# Editing a minibinder against a PPM-type phosphatase domain

A lysine on a surface loop stands out at this site, with aromatic rings from the binder lying against it and aspartates pairing with its charge. It belongs to the target, a PPM-type phosphatase domain-containing protein from Actinomycetes, whose sequence here may cover just one domain. The binder is a helical minibinder of 93 residues. Every structure and every effect on binding described here is computed rather than measured.

Target sequence: MEALPGNLAGDVADSLPGRSLKTRKAEGKKSAQRGRKDETFSRFKLKQLKQAAKHELDCLLNSTDRVREYLAQHRCTSLDRNLFAVGDGHGNAAVISVARVGFSQRSEAEGCQKVEEVQGSGDIKPLGAALLGLDGVKLSGHHFQSRVDGRAMVVAEAETAAGKLDSETLDALADVSVWFPKL

Starting binder sequence: QLEALAERAKGLSLREVGATIEALRRQSDDRQYQVRLYEAFSEVFYDAYFRAAENAKSEEERAEADRIFDAFMDAFPPVYSDDDEEELLRQRQ

Computed backbone of the complex, before any changes:
Amino acid sequence: MEALPGNLAGDVADSLPGRSLKTRKAEGKKSAQRGRKDETFSRFKLKQLKQAAKHELDCLLNSTDRVREYLAQHRCTSLDRNLFAVGDGHGNAAVISVARVGFSQRSEAEGCQKVEEVQGSGDIKPLGAALLGLDGVKLSGHHFQSRVDGRAMVVAEAETAAGKLDSETLDALADVSVWFPKL
Amino acid sequence: QLEALAERAKGLSLREVGATIEALRRQSDDRQYQVRLYEAFSEVFYDAYFRAAENAKSEEERAEADRIFDAFMDAFPPVYSDDDEEELLRQRQ
């Protein structure tokens, strides 16, 4: 099979299947680490449409179940929550929640992550999608990633807000977004 | 210089932005140049892509926009090298 040349001028291109989702995730992680929100989402053909952010000191009121029990024993020093709406301009959209819980010690963030990673153990409550005018959208926890960053535990979640986005794309959005620095 | 060219490219069609980037990309294989080119043009390129995708009137127009997008993504791999990763890790300390 002869490959047609690819180019940026809009000529017909015959390339191997487009960049794998794995590769887009790896590059998205690097974009996210640099704090480049638009670049991060654009790698998935998604444009940031809206954002809400909230900084708080009360992690207990914003957590549930086993995660709340952990935070009662290991007080956080901060809670920073961001919620993004991203869309492809073709009727498909997602919300992405990123929560960053600060602790006095890295070991506490690591412990929090271990509790958070147990299915059904609880969560840090995402900002409600109603803040972006998306009242009917709820984050299900099915597309979730966590990471320890210094003395913080970071949780990212993604959910379809409109149209259709496949599970792999939603997983990838969580996987790269957990790498955002404090925004 | 690249930033000024990118500023002048704002508002051009996706095809025009792509052609501009391709011409500039071929001027040098130097890695630092390629990184600077990507950084200067990526936002302009993404904006042009979303305009094209939103305004597409047919599957053919959407497919063309997607093809140009995929070519852009292929043209700059990897933009972030081990050296860039080391710098990023240093900034995160």
């Amino acid at each position: 099979m002869e490959a047609l040349p690819g180019n940026l001028a809009g000529d017909v291109a015959d390339s191997l299947p487009g960049r794998s989702l794995k590769t887009r995730k790896a590059e998205g992680k690097k974009s996210a680490q640099r704090g480049r929100k638009d670049e991060t989402f654009s790698r998935f053909k998604l444009k940031q449409l809206k954002q809400a952010a909230k900084h708080e000191l009360d992690c207990l009121l914003n957590s549930t179940d086993r995660v709340r029990e952990y935070l009662a024993q290991h007080r956080c020093t901060s809670l920073d929550r961001n919620l993004f709406a991203v869309g492809d301009g073709h009727g498909n959209a997602a919300v992405i929640s990123v929560a960053r819980v600060g602790f006095s010690q890295r070991s506490e963030a690591e412990g929090c992550q271990k509790v958070e990673e147990v299915q059904g153990s609880g969560d840090i409550k995402p900002l409600g999608a109603a803040l972006l005018g998306l009242d009917g959208v709820k984050l299900s926890g099915h597309h979730f990633q966590s990471r320890v960053d210094g003395r913080a535990m970071v949780v990212a979640e993604a959910e379809t807000a409109a149209g259709k986005l496949d599970s792999e794309t939603l997983d990838a959005l969580a996987d790269v977004s957990v790498w955002f620095p404090k925004l | 210089q690249l930033e000024a060219l990118a500023e002048r490219a704002k508002g051009l069609s996706l095809r025009e932005v792509g052609a501009t980037i391709e011409a500039l990309r071929r001027q040098s294989d130097d890695r630092q140049y390629q990184v600077r080119l990507y950084e200067a043009f990526s936002e302009v390129f993404y904006d042009a892509y979303f305009r094209a995708a939103e305004n597409a009137k047919s599957e053919e127009e959407r497919a063309e926009a997607d093809r140009i997008f995929d070519a852009f993504m292929d043209a700059f791999p990897p933009v972030y090298s081990d050296d860039d990763e080391e710098e990023l890790l240093r900034q995160r300390q």

That lysine is target K45. In the starting model, binder Y49 and F50 on helix 3 and F69 on helix 4 rest against it, while binder D66 and D70 form salt bridges with it. Farther along the binder, M73 and D74 meet target R19, and the loop residue Y80 lies against target K30 and R34. Each step makes one edit to the parent sequence, meaning the best binder so far.

## Helices 3 and 4 along the target surface

Step 1, F50L, is predicted to weaken binding. In the parent sequence, the phenylalanine on helix 3 lies across target S42, K45, L46 and K47. With leucine there, the binder cannot be placed reliably on the target. Leucine is still hydrophobic but is smaller and branched, which suggests that this patch needs a flat ring and that hydrophobicity alone is insufficient. The edit is dropped.

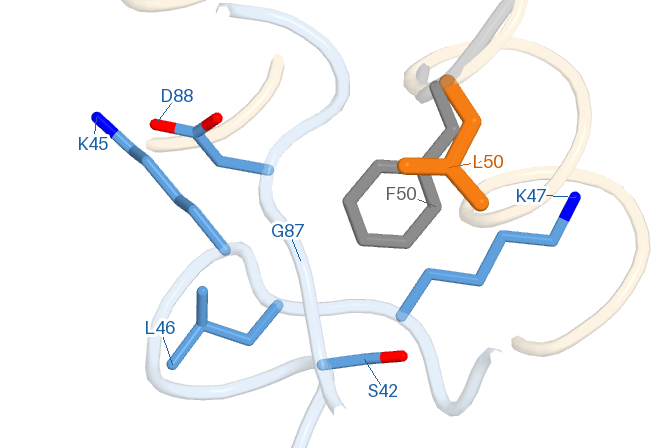
F50L beside target S42, K45, L46 and K47, with the old side chain in gray, the new one in orange and target residues in blue. In every panel, a dashed line is a polar contact in that particular model; the text counts only contacts that most of the models share.

In step 2, R67H on helix 4 is predicted to be harmless, though it brings no gain. The arginine only grazes target G10, V12 and A13, and the histidine only grazes target G6. The binder shifts, with its I68 leaving target G10, its A71 leaving target N7 and its R92 moving away from the like charge of target R147. Position 67 appears peripheral, and the parent sequence keeps arginine.

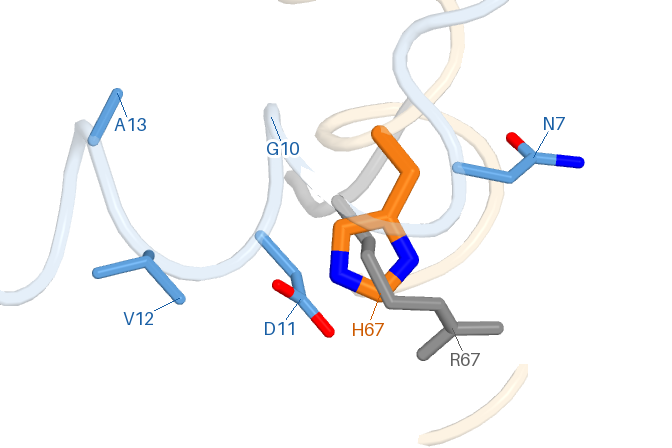
R67H with target N7, G10, D11, V12 and A13.

Step 3, F50H, is predicted to improve binding. The histidine keeps the phenylalanine's contacts with target K45, L46 and K47, and it forms a hydrogen bond to target S42, which the phenylalanine could only lean on. An imidazole offers a flat face with polar nitrogens on its edge, a combination that plausibly suits a serine hydroxyl beside long lysine side chains. The gain comes even though binder Y80 loses its backbone hydrogen bond to target K30 and its contact with target R34. H50 enters the parent sequence.

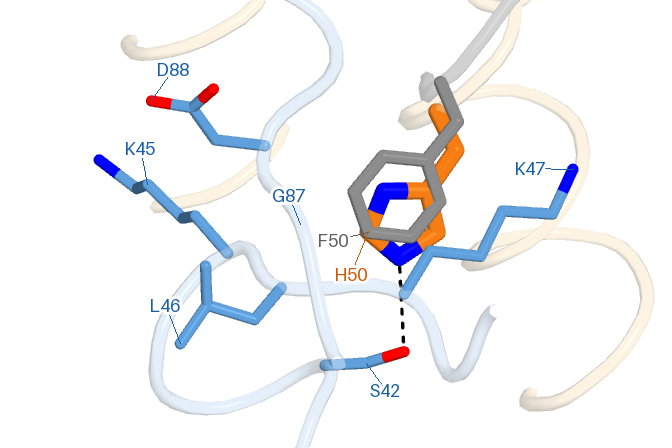
F50H beside target S42, K45, L46 and K47.

The calculation disfavors step 4, F69R. The phenylalanine on helix 4 rests against target K45, whereas the arginine variant adopts a different pose in which the new side chain just brushes target R34 and G35. A positive charge next to target K45 is a likely reason for the departure from the original arrangement. The parent sequence retains F69.

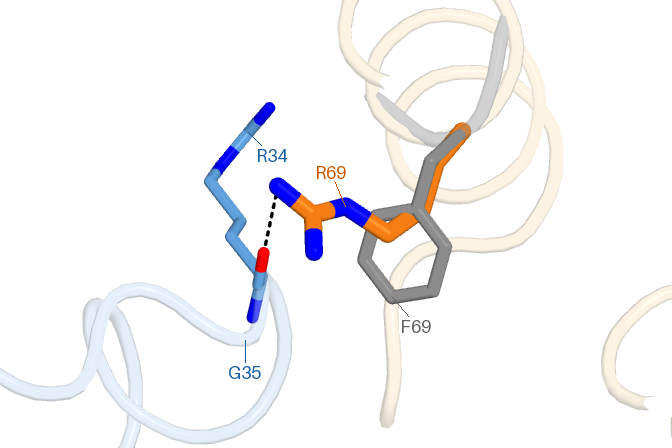
F69R with target R34 and G35.

## Helix 5 and the patch around target K45

Step 5, R92N, is predicted to be tolerated, leaving binding about level. The arginine near the end of helix 5 lies against target R147, putting two positive charges close together. Asparagine removes that pairing but makes no lasting target contact, and elsewhere binder R62 gains a salt bridge with target D88. Relief from repulsion may be offset by lost packing, or this end of the helix may simply matter little. The edit is not carried forward.

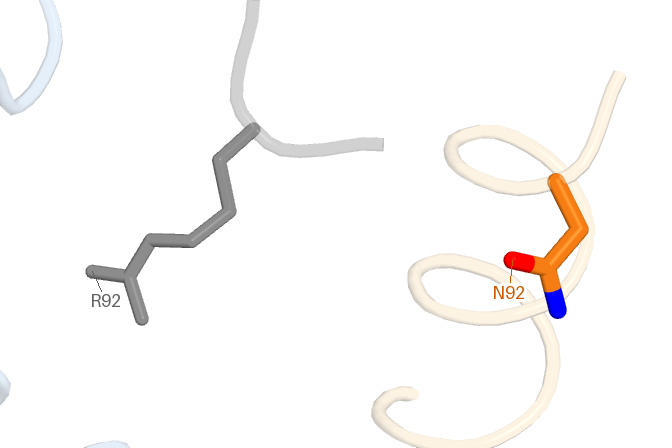
R92N, with no target residue close enough to be drawn.

In step 6, F69W is predicted to impair binding. Tryptophan keeps the contact with target K45 and also reaches target S42, but the binder shifts and its E39 loses a salt bridge with target R34. The double ring may be too bulky to fit without moving the rest of the interface, so an added local contact need not make a better design. The parent sequence is unchanged.

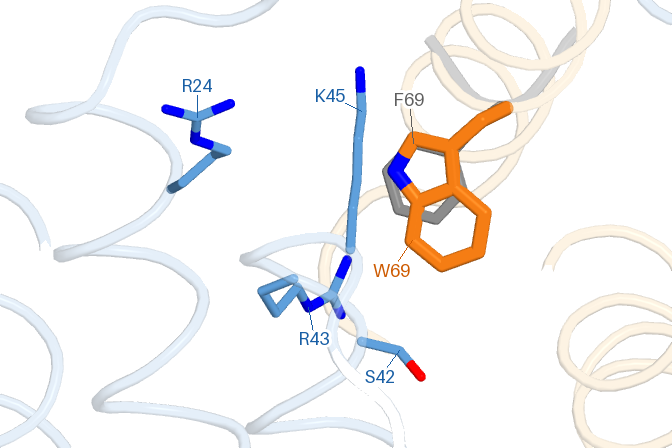
F69W among target R24, S42, R43 and K45.

Step 7, H50E, is predicted to be very damaging. The histidine hydrogen-bonds to target S42 and covers target K45, L46 and K47, while the glutamate variant yields no dependable model of the complex. A carboxylate might look attractive near two lysines, and it can accept a hydrogen bond from serine. The inference is that these possibilities do not replace the ring, perhaps because a charged group is costly to shield from water. H50 stays.

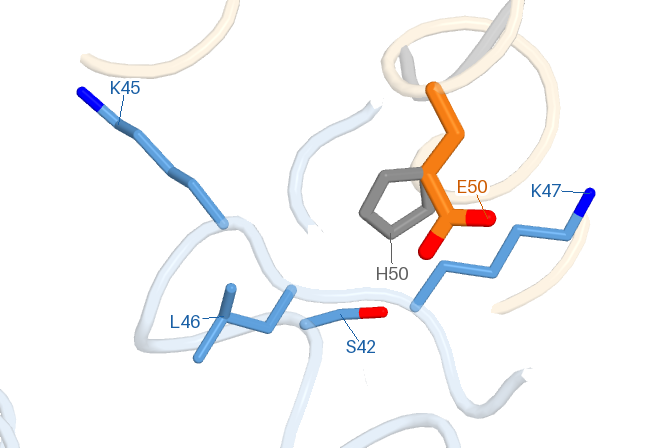
H50E beside target S42, K45, L46 and K47.

Step 8, H50R, is predicted to weaken binding greatly. Again the binder has no reliable placement, so there are no new contacts to compare with the histidine's. Arginine is long and flexible, and would bring positive charge toward target K45 and K47. Since leucine and glutamate also fare poorly here, repulsion cannot be the whole account, and the shared feature is the loss of a compact aromatic ring. The edit is discarded.

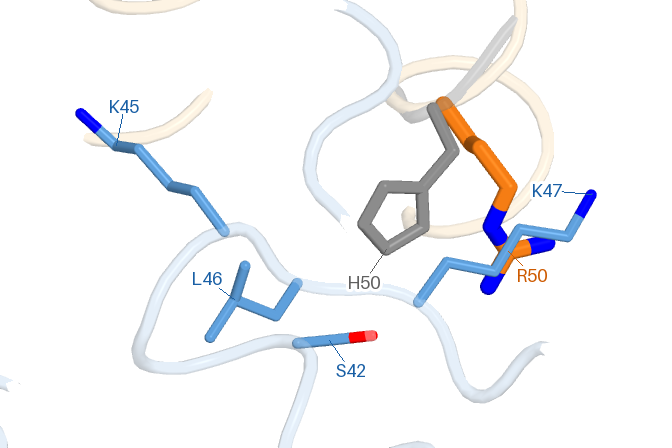
H50R beside target S42, K45, L46 and K47.

## Helix 4 and the loop that follows it

In step 9, P78D is predicted to strengthen binding by a large margin. The proline, in the loop between helices 4 and 5, touches target E27, while the aspartate forms a salt bridge with target K30. The pose adjusts, and nearby binder Y80 recovers its backbone hydrogen bond to target K30 and its contact with target R34, and adds a hydrogen bond to target R36. Binder E39 gives up its salt bridge with target R34.

An acidic side chain suits this stretch of lysines and arginines, and removing proline may also free the loop to seat Y80 better. The single edit does not separate those two effects. The parent sequence now carries both H50 and D78.

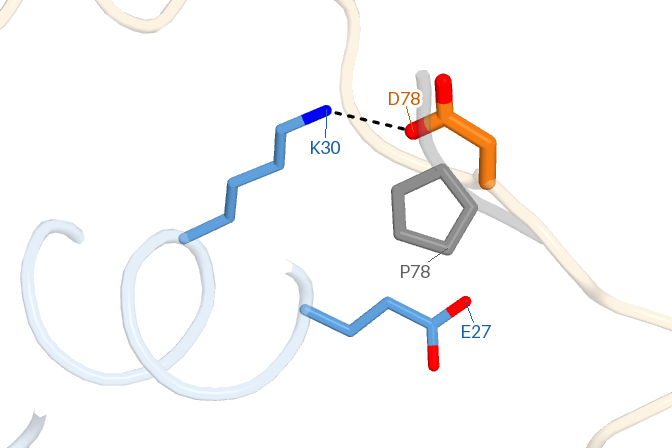
P78D with target E27 and K30.

Step 10, F69H, is predicted to be tolerated, with no clear change in binding. In the current parent sequence, F69 sits against target S42, R43 and K45. Histidine still lies against target R43 and K45, and it hydrogen-bonds to target R24 and to the backbone of target S42. Binder D70 gains a salt bridge with target R24 and binder M73 gains contact with target R43, but target K45 loses its contact with binder H50 and its salt bridge with binder D66. These exchanges seem to cancel, so the substitution that helps at position 50 is neutral here. F69 is kept.

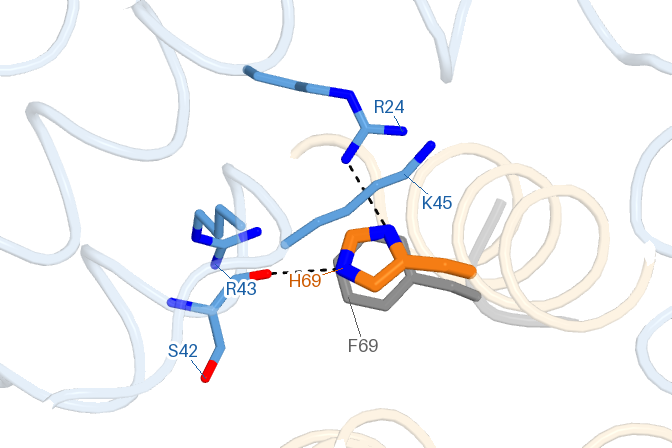
F69H among target R24, S42, R43 and K45.

Step 11, M73L, is strongly disfavored by the calculation. This helix 4 position keeps its backbone hydrogen bond to target R19, and leucine even adds packing against that arginine. The binder moves, however, and its A71 loses contact with target L8 while its D82 loses a salt bridge with target K30. The local contacts do not explain so large a penalty. Possibly the branched leucine cannot fit the pose that flexible methionine allows. The parent sequence keeps M73.

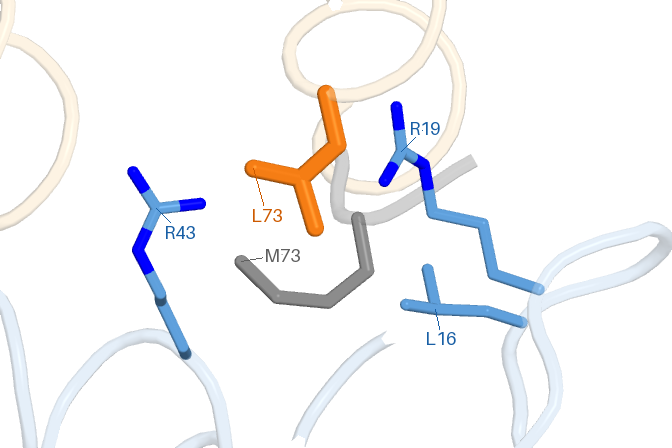
M73L with target L16, R19 and R43.

## The binder's C-terminal region

In step 12, E86A is predicted to be harmless. Neither glutamate nor alanine at this helix 5 position holds a persistent contact with the target. Removing the negative charge leaves the outcome about the same, which suggests that an acidic residue needs a partner within reach to contribute. The edit is not adopted.

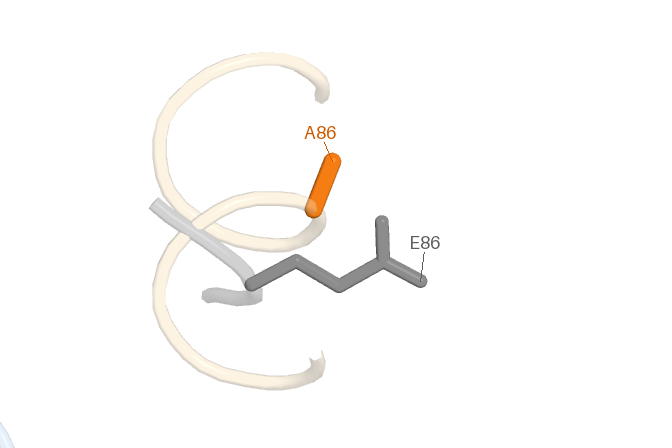
E86A, with no target residue near enough to be drawn.

Step 13, Q93H, is predicted neither to improve nor to impair binding. The binder's terminal residue makes no stable contact with the target in either form. Binder A53 loses its backbone hydrogen bond to target H90, at no evident cost. The parent sequence retains Q93.

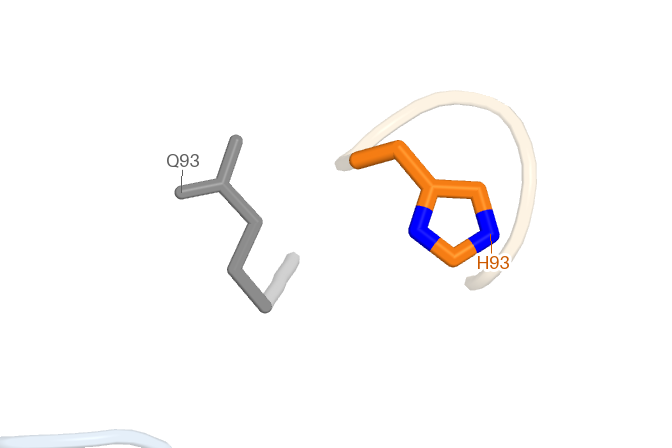
Q93H, with no target residue close enough to appear.

## Helix 4 opposite target S42, R43 and K45

Step 14, F69D, is predicted to be very harmful. The phenylalanine spans target S42, R43 and K45, and with aspartate in its place no trustworthy pose emerges. Although the surroundings are basic, a short carboxylate offers little surface to the hydrocarbon parts of arginine and lysine. As at position 50, complementary charge appears to be a poor substitute for a ring. The edit is dropped.

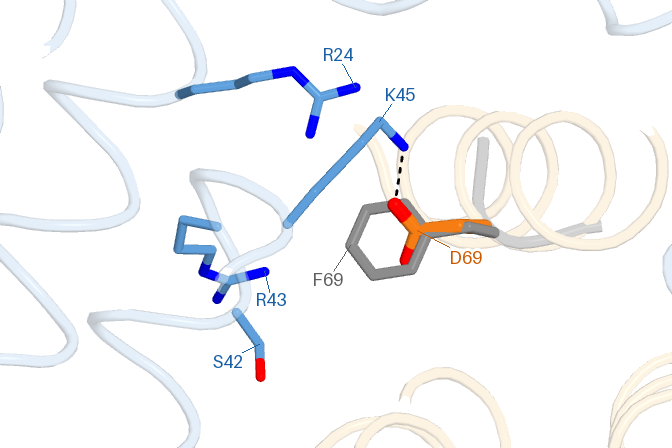
F69D among target R24, S42, R43 and K45.

In step 15, F69L is predicted to impair binding severely. Leucine only skims target S42 and K45, where phenylalanine lies against both and against target R43. The binder shifts, gaining hydrogen bonds from its R15 to the backbone of target A9 and G10, and a contact between its E54 and target G89. In exchange, binder Y38 loses its hydrogen bond to target R43, and target K45 loses both its packing with binder H50 and its salt bridge with binder D70. Leucine probably fills the ring's space too poorly to hold these neighbors in place. F69 stays.

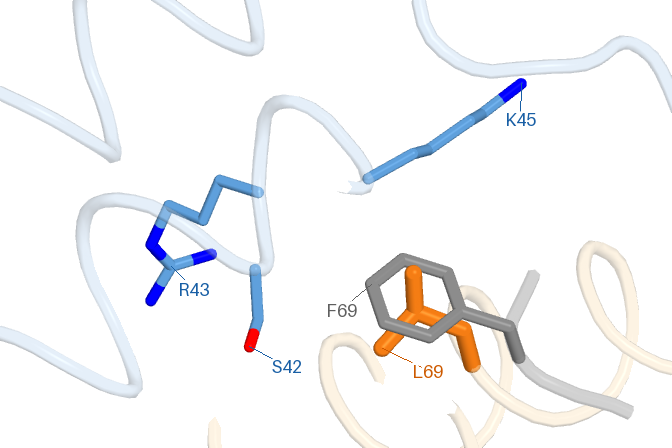
F69L with target S42, R43 and K45.

## The interface as a whole

The best design carries F50H and P78D. It is predicted to bind far better than the starting design, and its interface is modelled with confidence.

Final binder sequence: QLEALAERAKGLSLREVGATIEALRRQSDDRQYQVRLYEAFSEVFYDAYHRAAENAKSEEERAEADRIFDAFMDAFPDVYSDDDEEELLRQRQ

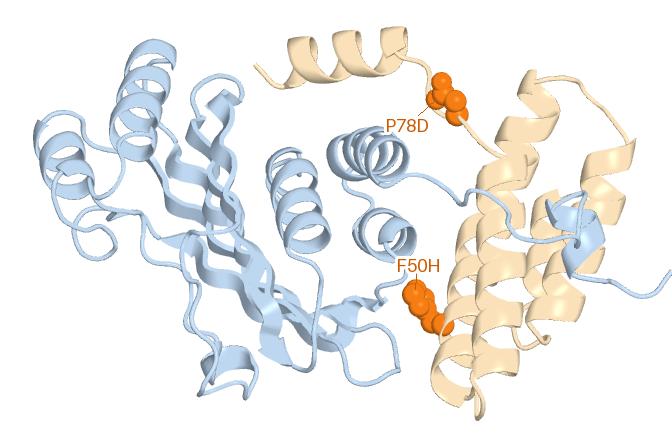
The whole final complex, with the target in pale blue, the binder in pale orange and the side chains changed by F50H and P78D as orange spheres.

The predictions favor compact aromatic rings against the target segment from S42 to K47. At binder position 50, histidine does best of the residues tried, apparently because it combines flat packing with a hydrogen bond to target S42. At position 69, phenylalanine and histidine do about equally well. Around these rings, binder Y38, Y46 and Y49 contact the target from E39 to K45, and binder D66 and D70 pair with target K45, although no edit tests those positions.

The predictions also favor aspartate at binder position 78, where it pairs with target K30 while binder Y80 settles against target K30, R34 and R36. Methionine is preferred to leucine at position 73, beside target R19. The edits tried at binder positions 67, 86, 92 and 93 make little difference.

The calculation disfavors leucine, arginine or an acidic side chain in place of either ring, as well as the bulkier tryptophan at position 69. Basic as this site is, the predicted preference is for acidic groups beside the rings and in the loop facing target K30, with the rings themselves kept small and aromatic.